Minibinder mutations against Thiaminase II

The binder covered a largely helical face of Thiaminase II from Gammaproteobacteria, where tyrosines, alanines and other nonpolar side chains lay alongside a few acidic ones. All structures and outcomes here were computed, and none was measured.

Target sequence: MNHQDLINACQSEWQGYTEHEFVQQLAKGQLEQKAYLHYLKQDFLFLKQYARAYALAIYKAKTLTQMREAVPSVAALLESEIGHHVSYCSQWGITEADMEAETEDFGTVAYTRYVLDAGMTGELVDLYAALAPCAIGYA

Starting binder, 83 residues: SMLEMFINILGVLLDGAEETSDPRRQAVLIAAIKMVALAVARLEEASEGDNSPEGRYLRARARRILRRAARIIEDYERYVASQ

This is the structural model for those sequences.
């Protein structure tokens, strides 16, 4: 992507934002809900990649103890966190299939792929260092 | 539990910080240690209502690893100040 492509993307997004803002004065309540529902779908996609990161932690661990320590995280994300998220989203009419079909935002892609790349190219410690910013959000 | 998960992650980060001699890698690990240690501290505090044996055990583990993290951070900052 060259500088002009980046400039064009920023202008397009900004222009879309200002038009969205104008319409929002007329439909503020529905727009806030739409943004929230979009967030919920992105969070589903993020949780999937997060589970993949912890599966990678098992693969990268060099001791049986470290492998065993990561197993509950994978299970909790896949069986509990994602399950609760799907159940919560159903009250808005959003199905698991809807969320599976959702396209990842740039931000979702950027962070999840940064984490996965750190784990794939580095060691367990590098994967965990890349996950550290997420720890603040959970606390 | 989240607390146990972050305790385990912090342990791996602390081990890595002690083993590396690369200053740039060490700086990255110390930054990560600070973030995860903060999460451990907050989750430990939030768990004070859980008086089960498991809850007390995890809080004891949390306090121990936070003391280790504090020592490692302090040693690193002393080293940096000496450069």
């Amino acid at each position: 992507m060259n500088h002009q492509d980046l400039i064009n993307a920023c202008q397009s997004e900004w222009q879309g934002y200002t038009e969205h803002e104008f319409v929002q004065q007329l439909a503020k309540g529905q727009l806030e809900q739409k943004a929230y529902l979009h967030y919920l779908k992105q969070d589903f996609l993020f949780l999937k990649q997060y589970a993949r990161a912890y599966a990678l932690a098992i693969y990268k661990a060099k001791t049986l103890t470290q492998m065993r320590e990561a197993v509950p995280s994978v299970a909790a994300l896949l069986e509990s966190e994602i399950g609760h998220h799907v159940s919560y989203c159903s009250q808005w009419g959003i199905t698991e299939a809807d969320m599976e079909a959702e396209t990842e935002d740039f931000g979702t892609v950027a962070y999840t792929r940064y984490v996965l790349d750190a784990g794939m190219t580095g060691e367990l410690v590098d994967l965990y260092a890349a996950l550290a910013p997420c720890a603040i959000g959970y606390a | 539990s989240m607390l146990e998960m972050f305790i385990n992650i912090l342990g791996v980060l602390l081990d890595g910080a002690e083993e590396t001699s690369d200053p740039r890698r060490q700086a990255v690990l110390i930054a990560a240690i600070k973030m995860v240690a903060l999460a451990v501290a907050r989750l430990e505090e939030a768990s004070e209502g859980d008086n089960s044996p498991e809850g007390r055990y995890l809080r004891a583990r949390a306090r121990r690893i936070l003391r280790r993290a504090a020592r490692i951070i302090e040693d690193y900052e002393r080293y940096v100040a000496s450069q």

In the starting model, the binder's first helix set M5, I9, V12 and L13 against a patch including target Y54, V125 and Y128, while M2 and F6 reached target Y138. Its second helix ran along the target from V125 to A139, with binder R25 forming a salt bridge to target D126. Each candidate was made from, and compared with, the best design so far.

1. The candidate with I9L and L13K underperformed the starting design badly in silico. Binder I9 had rested against target Y54 and Y128, and L13 against Y128 and A129, but no reliable binding arrangement now emerged. A charged lysine probably suited that nonpolar patch poorly, although the leucine may also have contributed.

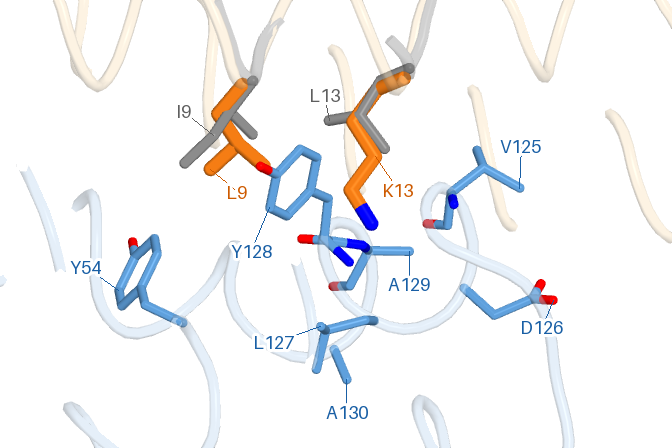
I9L and L13K on the earlier pose near target Y54, Y128 and A129, with old side chains gray, new ones orange and target residues blue. Dashes in these pictures mark polar contacts in a single prediction; the text goes by what most predictions agree on, which may be fewer bonds.

2. M2R with A32L also fell far behind in silico. Binder R2 only grazed target Y138, which methionine had lain against, while L32 still met target A129. The binder shifted, separating its F6, I9 and L13 from target Y138, Y54 and Y128, respectively. The bulkier leucine may have pushed it aside.

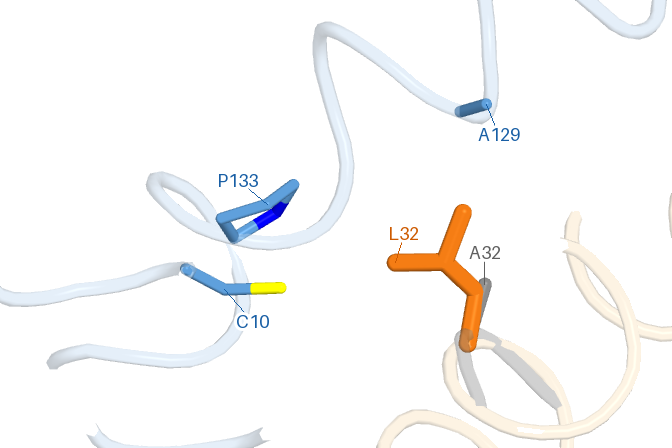
A32L near target A129 and P133.

3. Combining M35A and R42I caused a large drop in silico. Binder M35 had spanned target A132, P133 and I136, whereas alanine reached only A132. Binder I42 kept the contact with target A139, and L38 picked up target I136. The lost reach of methionine was a plausible cause.

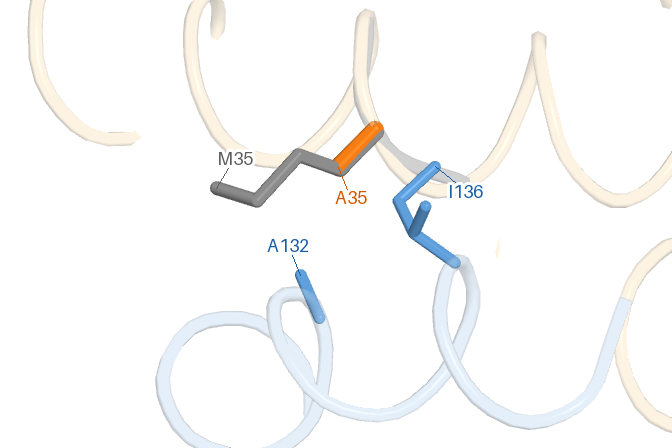
M35A near target A132 and I136.

4. I9V plus V12L performed about level with the starting design in silico. The shorter binder V9 kept target Y128 but lost Y54, and L12 covered target L124, V125 and Y128 as valine had. Binder N8 gained a hydrogen bond to target E69, perhaps offsetting packing lost by binder M5, L29 and A39.

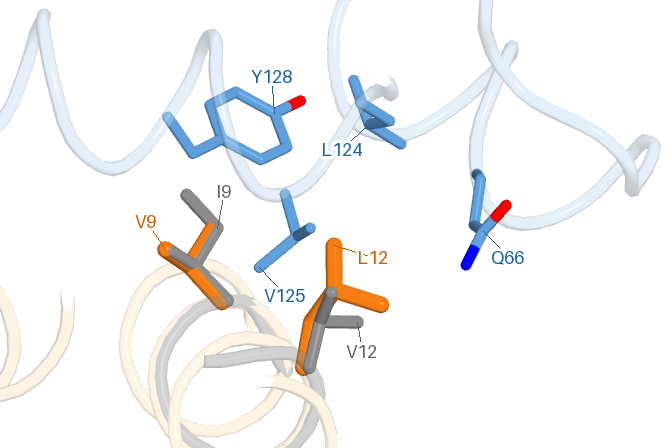
I9V and V12L near target L124, V125 and Y128.

5. N8A and A39K made little difference in silico. Binder A8 still touched target E69, and position 39 moved its contact from target A135 to A139. Binder M2 and F6 left target Y138 and R42 left A139, suggesting some latitude at this end of the interface.

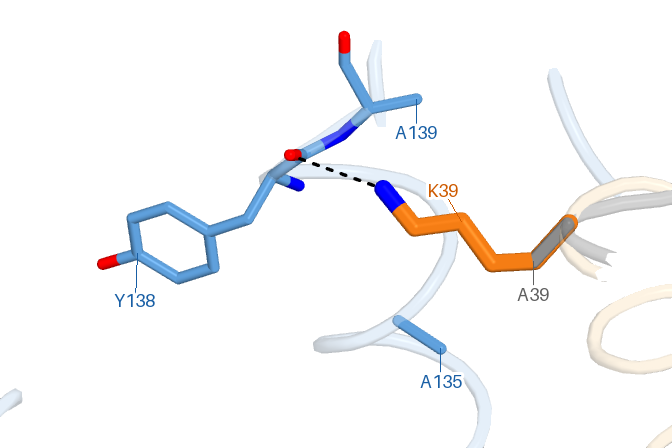
A39K near target A135, Y138 and A139.

6. With V12L and R25Y, the candidate underperformed by a wide margin in silico. It had no dependable placement on the target. Since L12 had been tolerated in candidate 4, suspicion fell on the tyrosine, which could not reproduce binder R25's salt bridge to target D126.

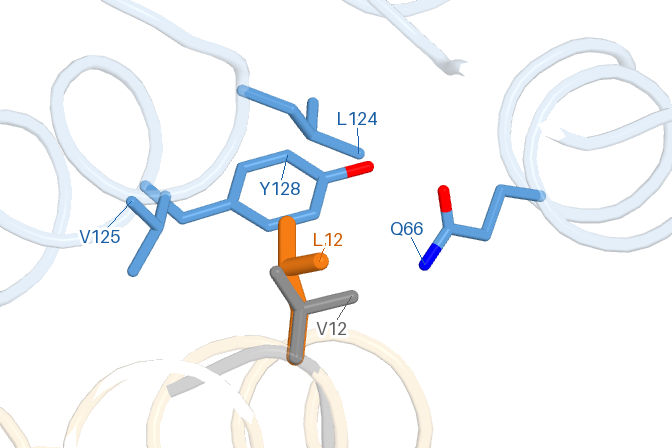
V12L on the earlier pose near target L124, V125 and Y128.

7. N8P with L29A left performance in silico about unchanged. Binder P8 stayed against target E69, despite proline's tendency to disturb helices, while A29 no longer reached target V125. Neither original side chain appeared essential.

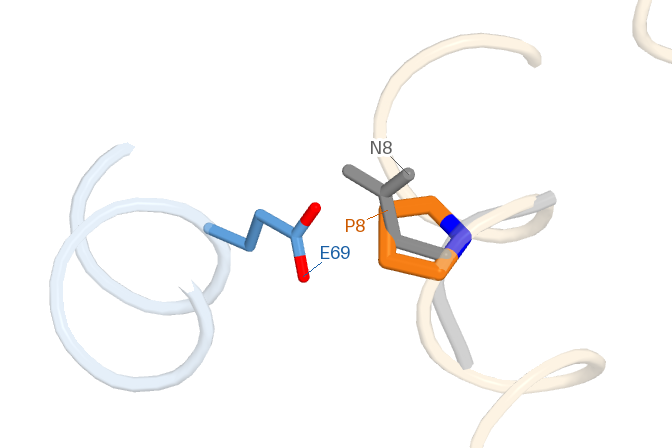
N8P beside target E69.

8. The pair F6S and L13K underperformed severely in silico. The binder's position became uncertain. Serine removed the ring that had met target A135 and Y138, and lysine again replaced the leucine against target Y128 and A129. The recurrence pointed toward L13K without isolating it.

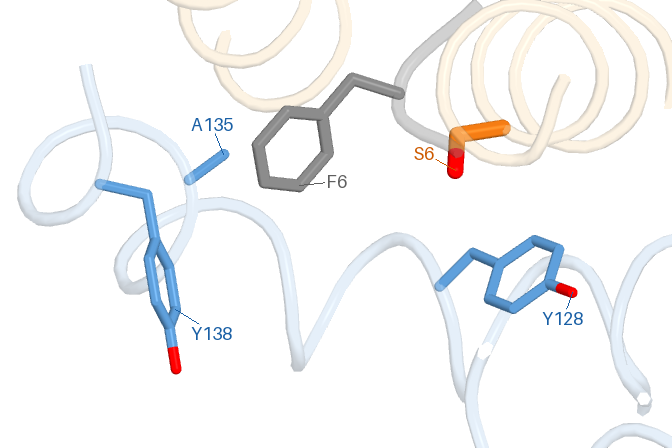
F6S on the earlier pose near target A135 and Y138.

9. L13I and A39K roughly matched the starting design in silico. Binder I13 retained target Y128 but lost A129, and K39 leaned on target Y138 in place of A135. Keeping position 13 nonpolar seemed sufficient here. The starting sequence remained the best design so far.

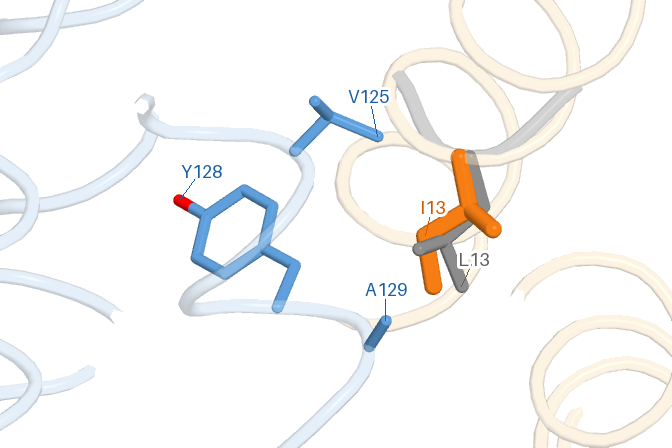
L13I near target Y128 and A129.

10. The candidate carrying F6L and I9Q outperformed the starting design in silico. Binder L6 kept target A135 and gave up Y138. Binder Q9 still lay against target Y128, but its amide also formed hydrogen bonds to that residue's backbone and to target Y54. Satisfying polar groups beyond isoleucine's chemistry probably helped, although the mutations were not tested separately. Both were carried forward.

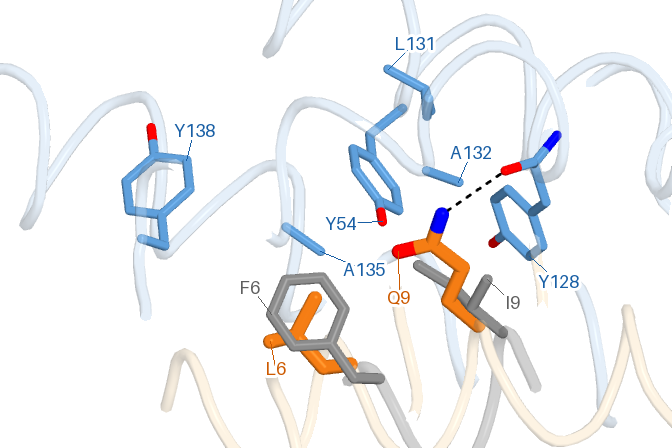
F6L and I9Q near target Y54, Y128, A135 and Y138.

11. M5L with Q9L greatly underperformed the best design so far in silico. No convincing complex formed in the model. Leucine could not make binder Q9's hydrogen bonds, and at position 5 it replaced a flexible methionine that had touched target Y54, S73 and L77. Either change could have spoiled the fit.

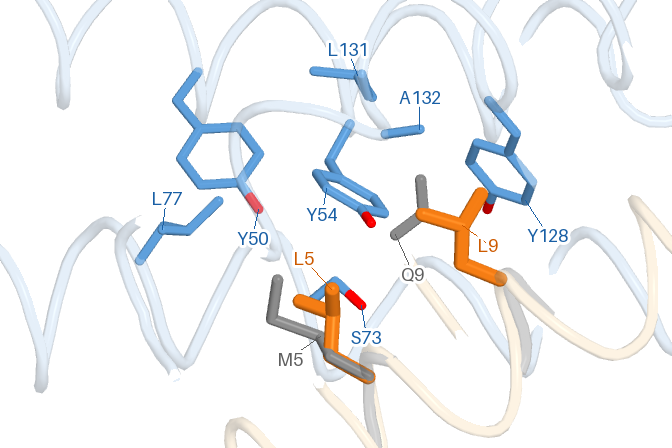
M5L and Q9L on the earlier pose near target Y54, S73, L77 and Y128.

12. R25S and L43H came out about even in silico. Binder S25 lost the salt bridge to target D126, while H43 settled against target A139, which leucine had only brushed. The binder shifted, and its M2 left target E81 and Y138. The salt bridge was apparently dispensable here, so its loss alone was unlikely to explain candidate 6.

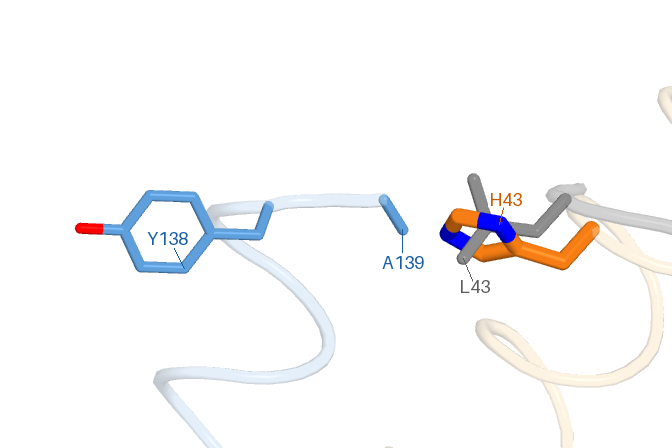
L43H near target Y138 and A139.

13. M35W together with R42L underperformed heavily in silico. The binder could not be placed reliably. Tryptophan may have been too bulky for methionine's seat on target A132, P133 and I136. As in candidate 3, however, binder R42, which had touched target A139, was replaced too, leaving the cause open.

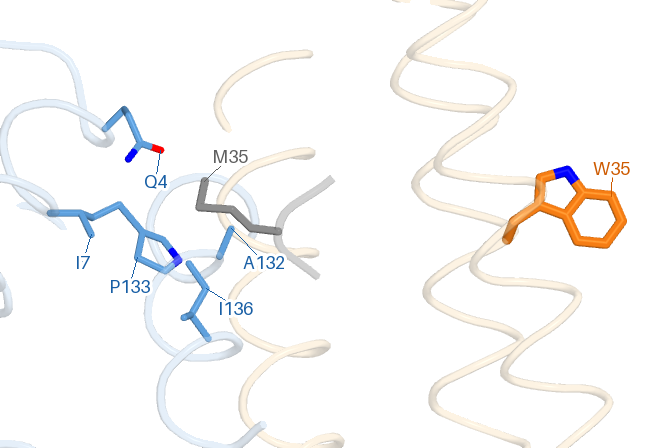
M35W on the earlier pose near target A132, P133 and I136.

14. A steep decline in silico followed L13I and A39F. Binder I13 again kept only target Y128, while F39 spread over target A135, I136 and A139. Binder R25 gained a salt bridge to target E123, but L6 lost target A135 and Q9 lost its backbone hydrogen bond. Since I13 had been tolerated earlier, the rigid ring may have disturbed the first helix's fit.

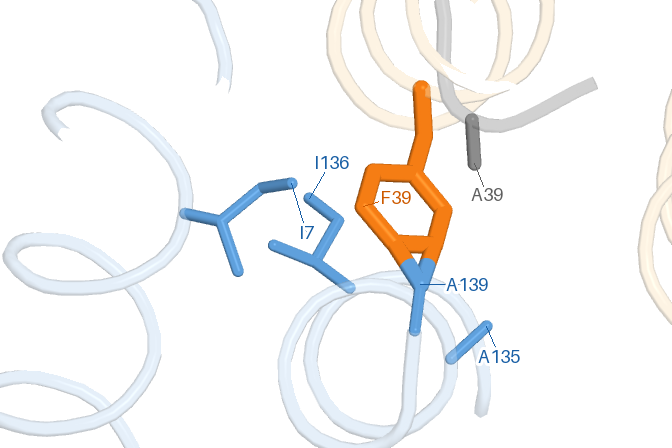
A39F near target A135, I136 and A139.

15. Q9Y and A39I underperformed markedly in silico. The model gave no trustworthy binding geometry. Tyrosine replaced the binder's amide between target Y54 and Y128 with a large ring, and isoleucine put a branched side chain by target A135. Crowding at either site was possible.

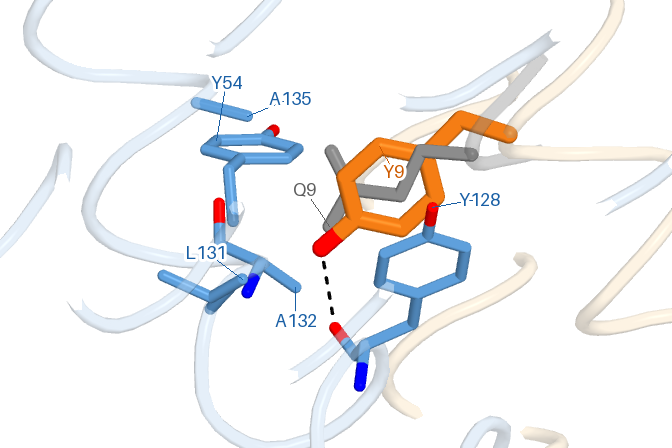
Q9Y near target Y54 and Y128.

16. The candidate with V12D and A39G trailed far behind in silico. Binder D12 hydrogen-bonded to target Q66, but lost L124 and V125 and sat near the similarly negative target E69. Binder G39 scarcely reached the target, and Q9 again lost its backbone bond. Charge repulsion and reduced nonpolar cover probably outweighed the new bonds, which included one from binder R25 to target E123.

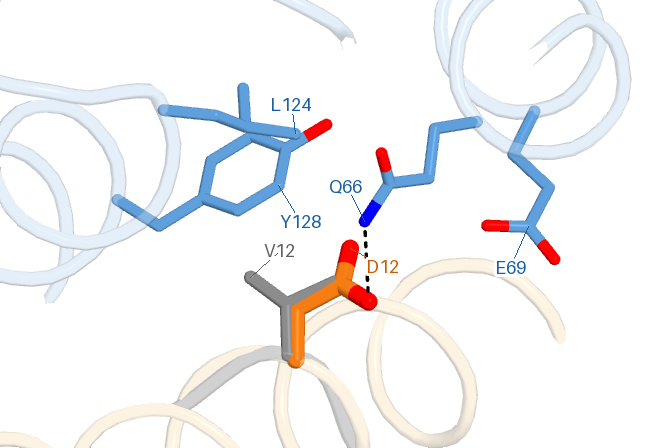
V12D near target Q66, E69, L124 and Y128.

17. L14V with A31E outperformed the best design so far in silico. Neither binder position touched the target consistently, before or after, so the contacts did not explain the gain. Both mutations were carried forward, joining F6L and I9Q.

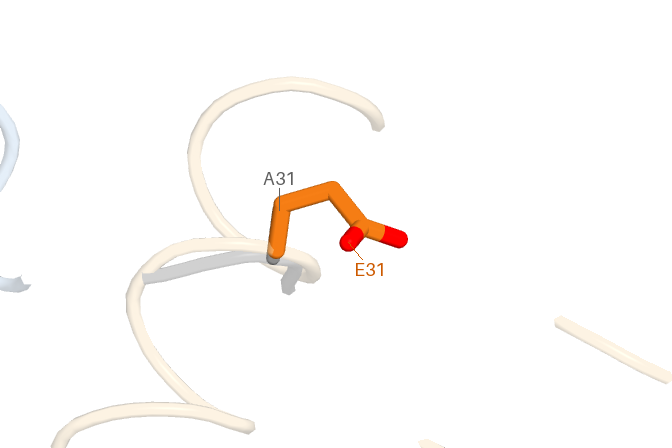
A31E, with no target residue close enough to be drawn.

18. N8K and R25Y underperformed that design sharply in silico. Binder K8 added a hydrogen bond to the backbone of target E69, and Y25 replaced the salt bridge to target D126 with a hydrogen bond. The binder shifted, gaining some packing through M5 and Q9 but losing Q9's bond to the target Y128 backbone. Because serine had been tolerated at position 25, tyrosine's bulk was a possible cause.

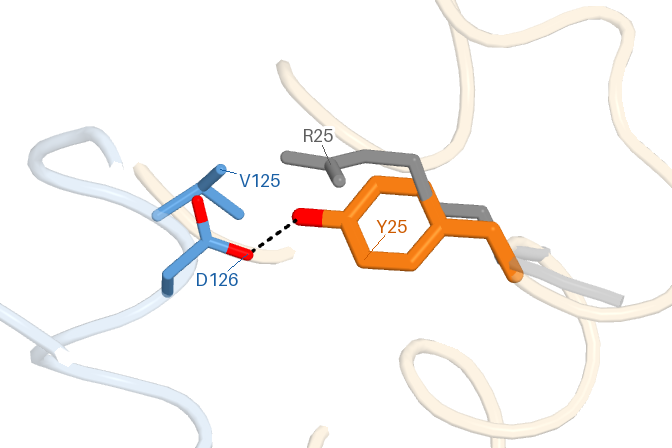
R25Y near target V125 and D126.

19. V28T and A70E brought no appreciable change in silico. Neither binder position, on the second and third helices respectively, had lasting contact with the target in either form, which may explain why more polar side chains were tolerated. Neither mutation was retained.

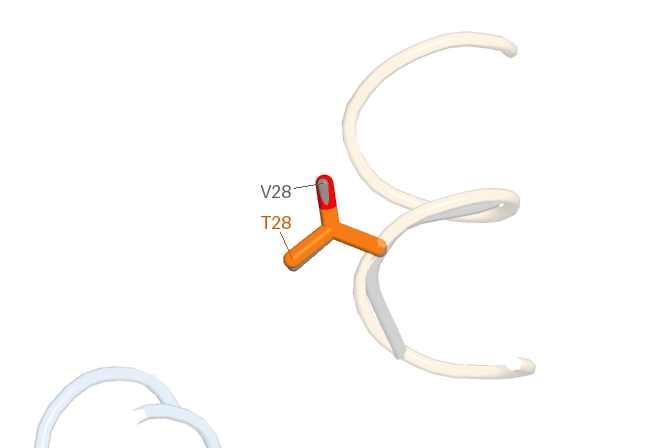
V28T, with no target residue close enough to be drawn.

The best design overall was candidate 17, carrying F6L, I9Q, L14V and A31E. It outperformed the starting design in silico, and its interface was predicted with confidence.

Final binder: SMLEMLINQLGVLVDGAEETSDPRRQAVLIEAIKMVALAVARLEEASEGDNSPEGRYLRARARRILRRAARIIEDYERYVASQ

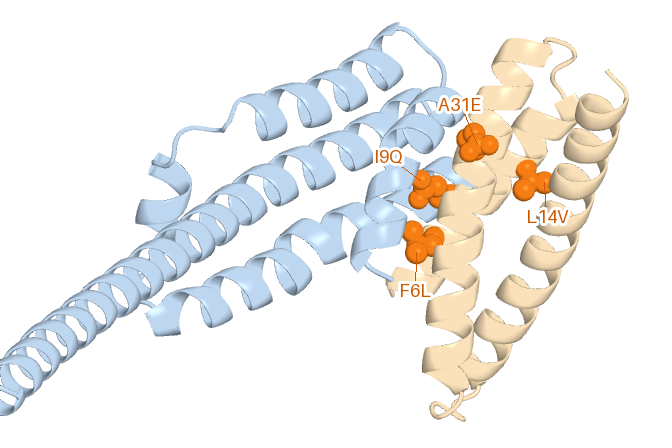
The final complex, with the target pale blue, the binder pale orange and side chains that differ from the start as orange spheres.

For this target, the predictions favored a mostly nonpolar binder face with glutamine at position 9, hydrogen-bonded to target Y54 and the Y128 backbone and accompanied by leucine at position 6. Around it, they favored keeping binder M5 by target Y54, medium-sized nonpolar residues at 12 and 13 by target Y128, alanine at 32 by target A129, and methionine at 35 across target A132, P133 and I136. Alanine or flexible lysine was acceptable at binder position 39, and positions 8 and 29 allowed some variation, as did the salt bridge from 25.

Because mutations came in pairs, the warnings were tentative. The predictions disfavored binders with leucine or tyrosine at 9, aspartate at 12, lysine at 13, tyrosine at 25, or phenylalanine, isoleucine or glycine at 39. They also disfavored replacing M35 and R42 together, and the pairing of arginine at 2 with leucine at 32.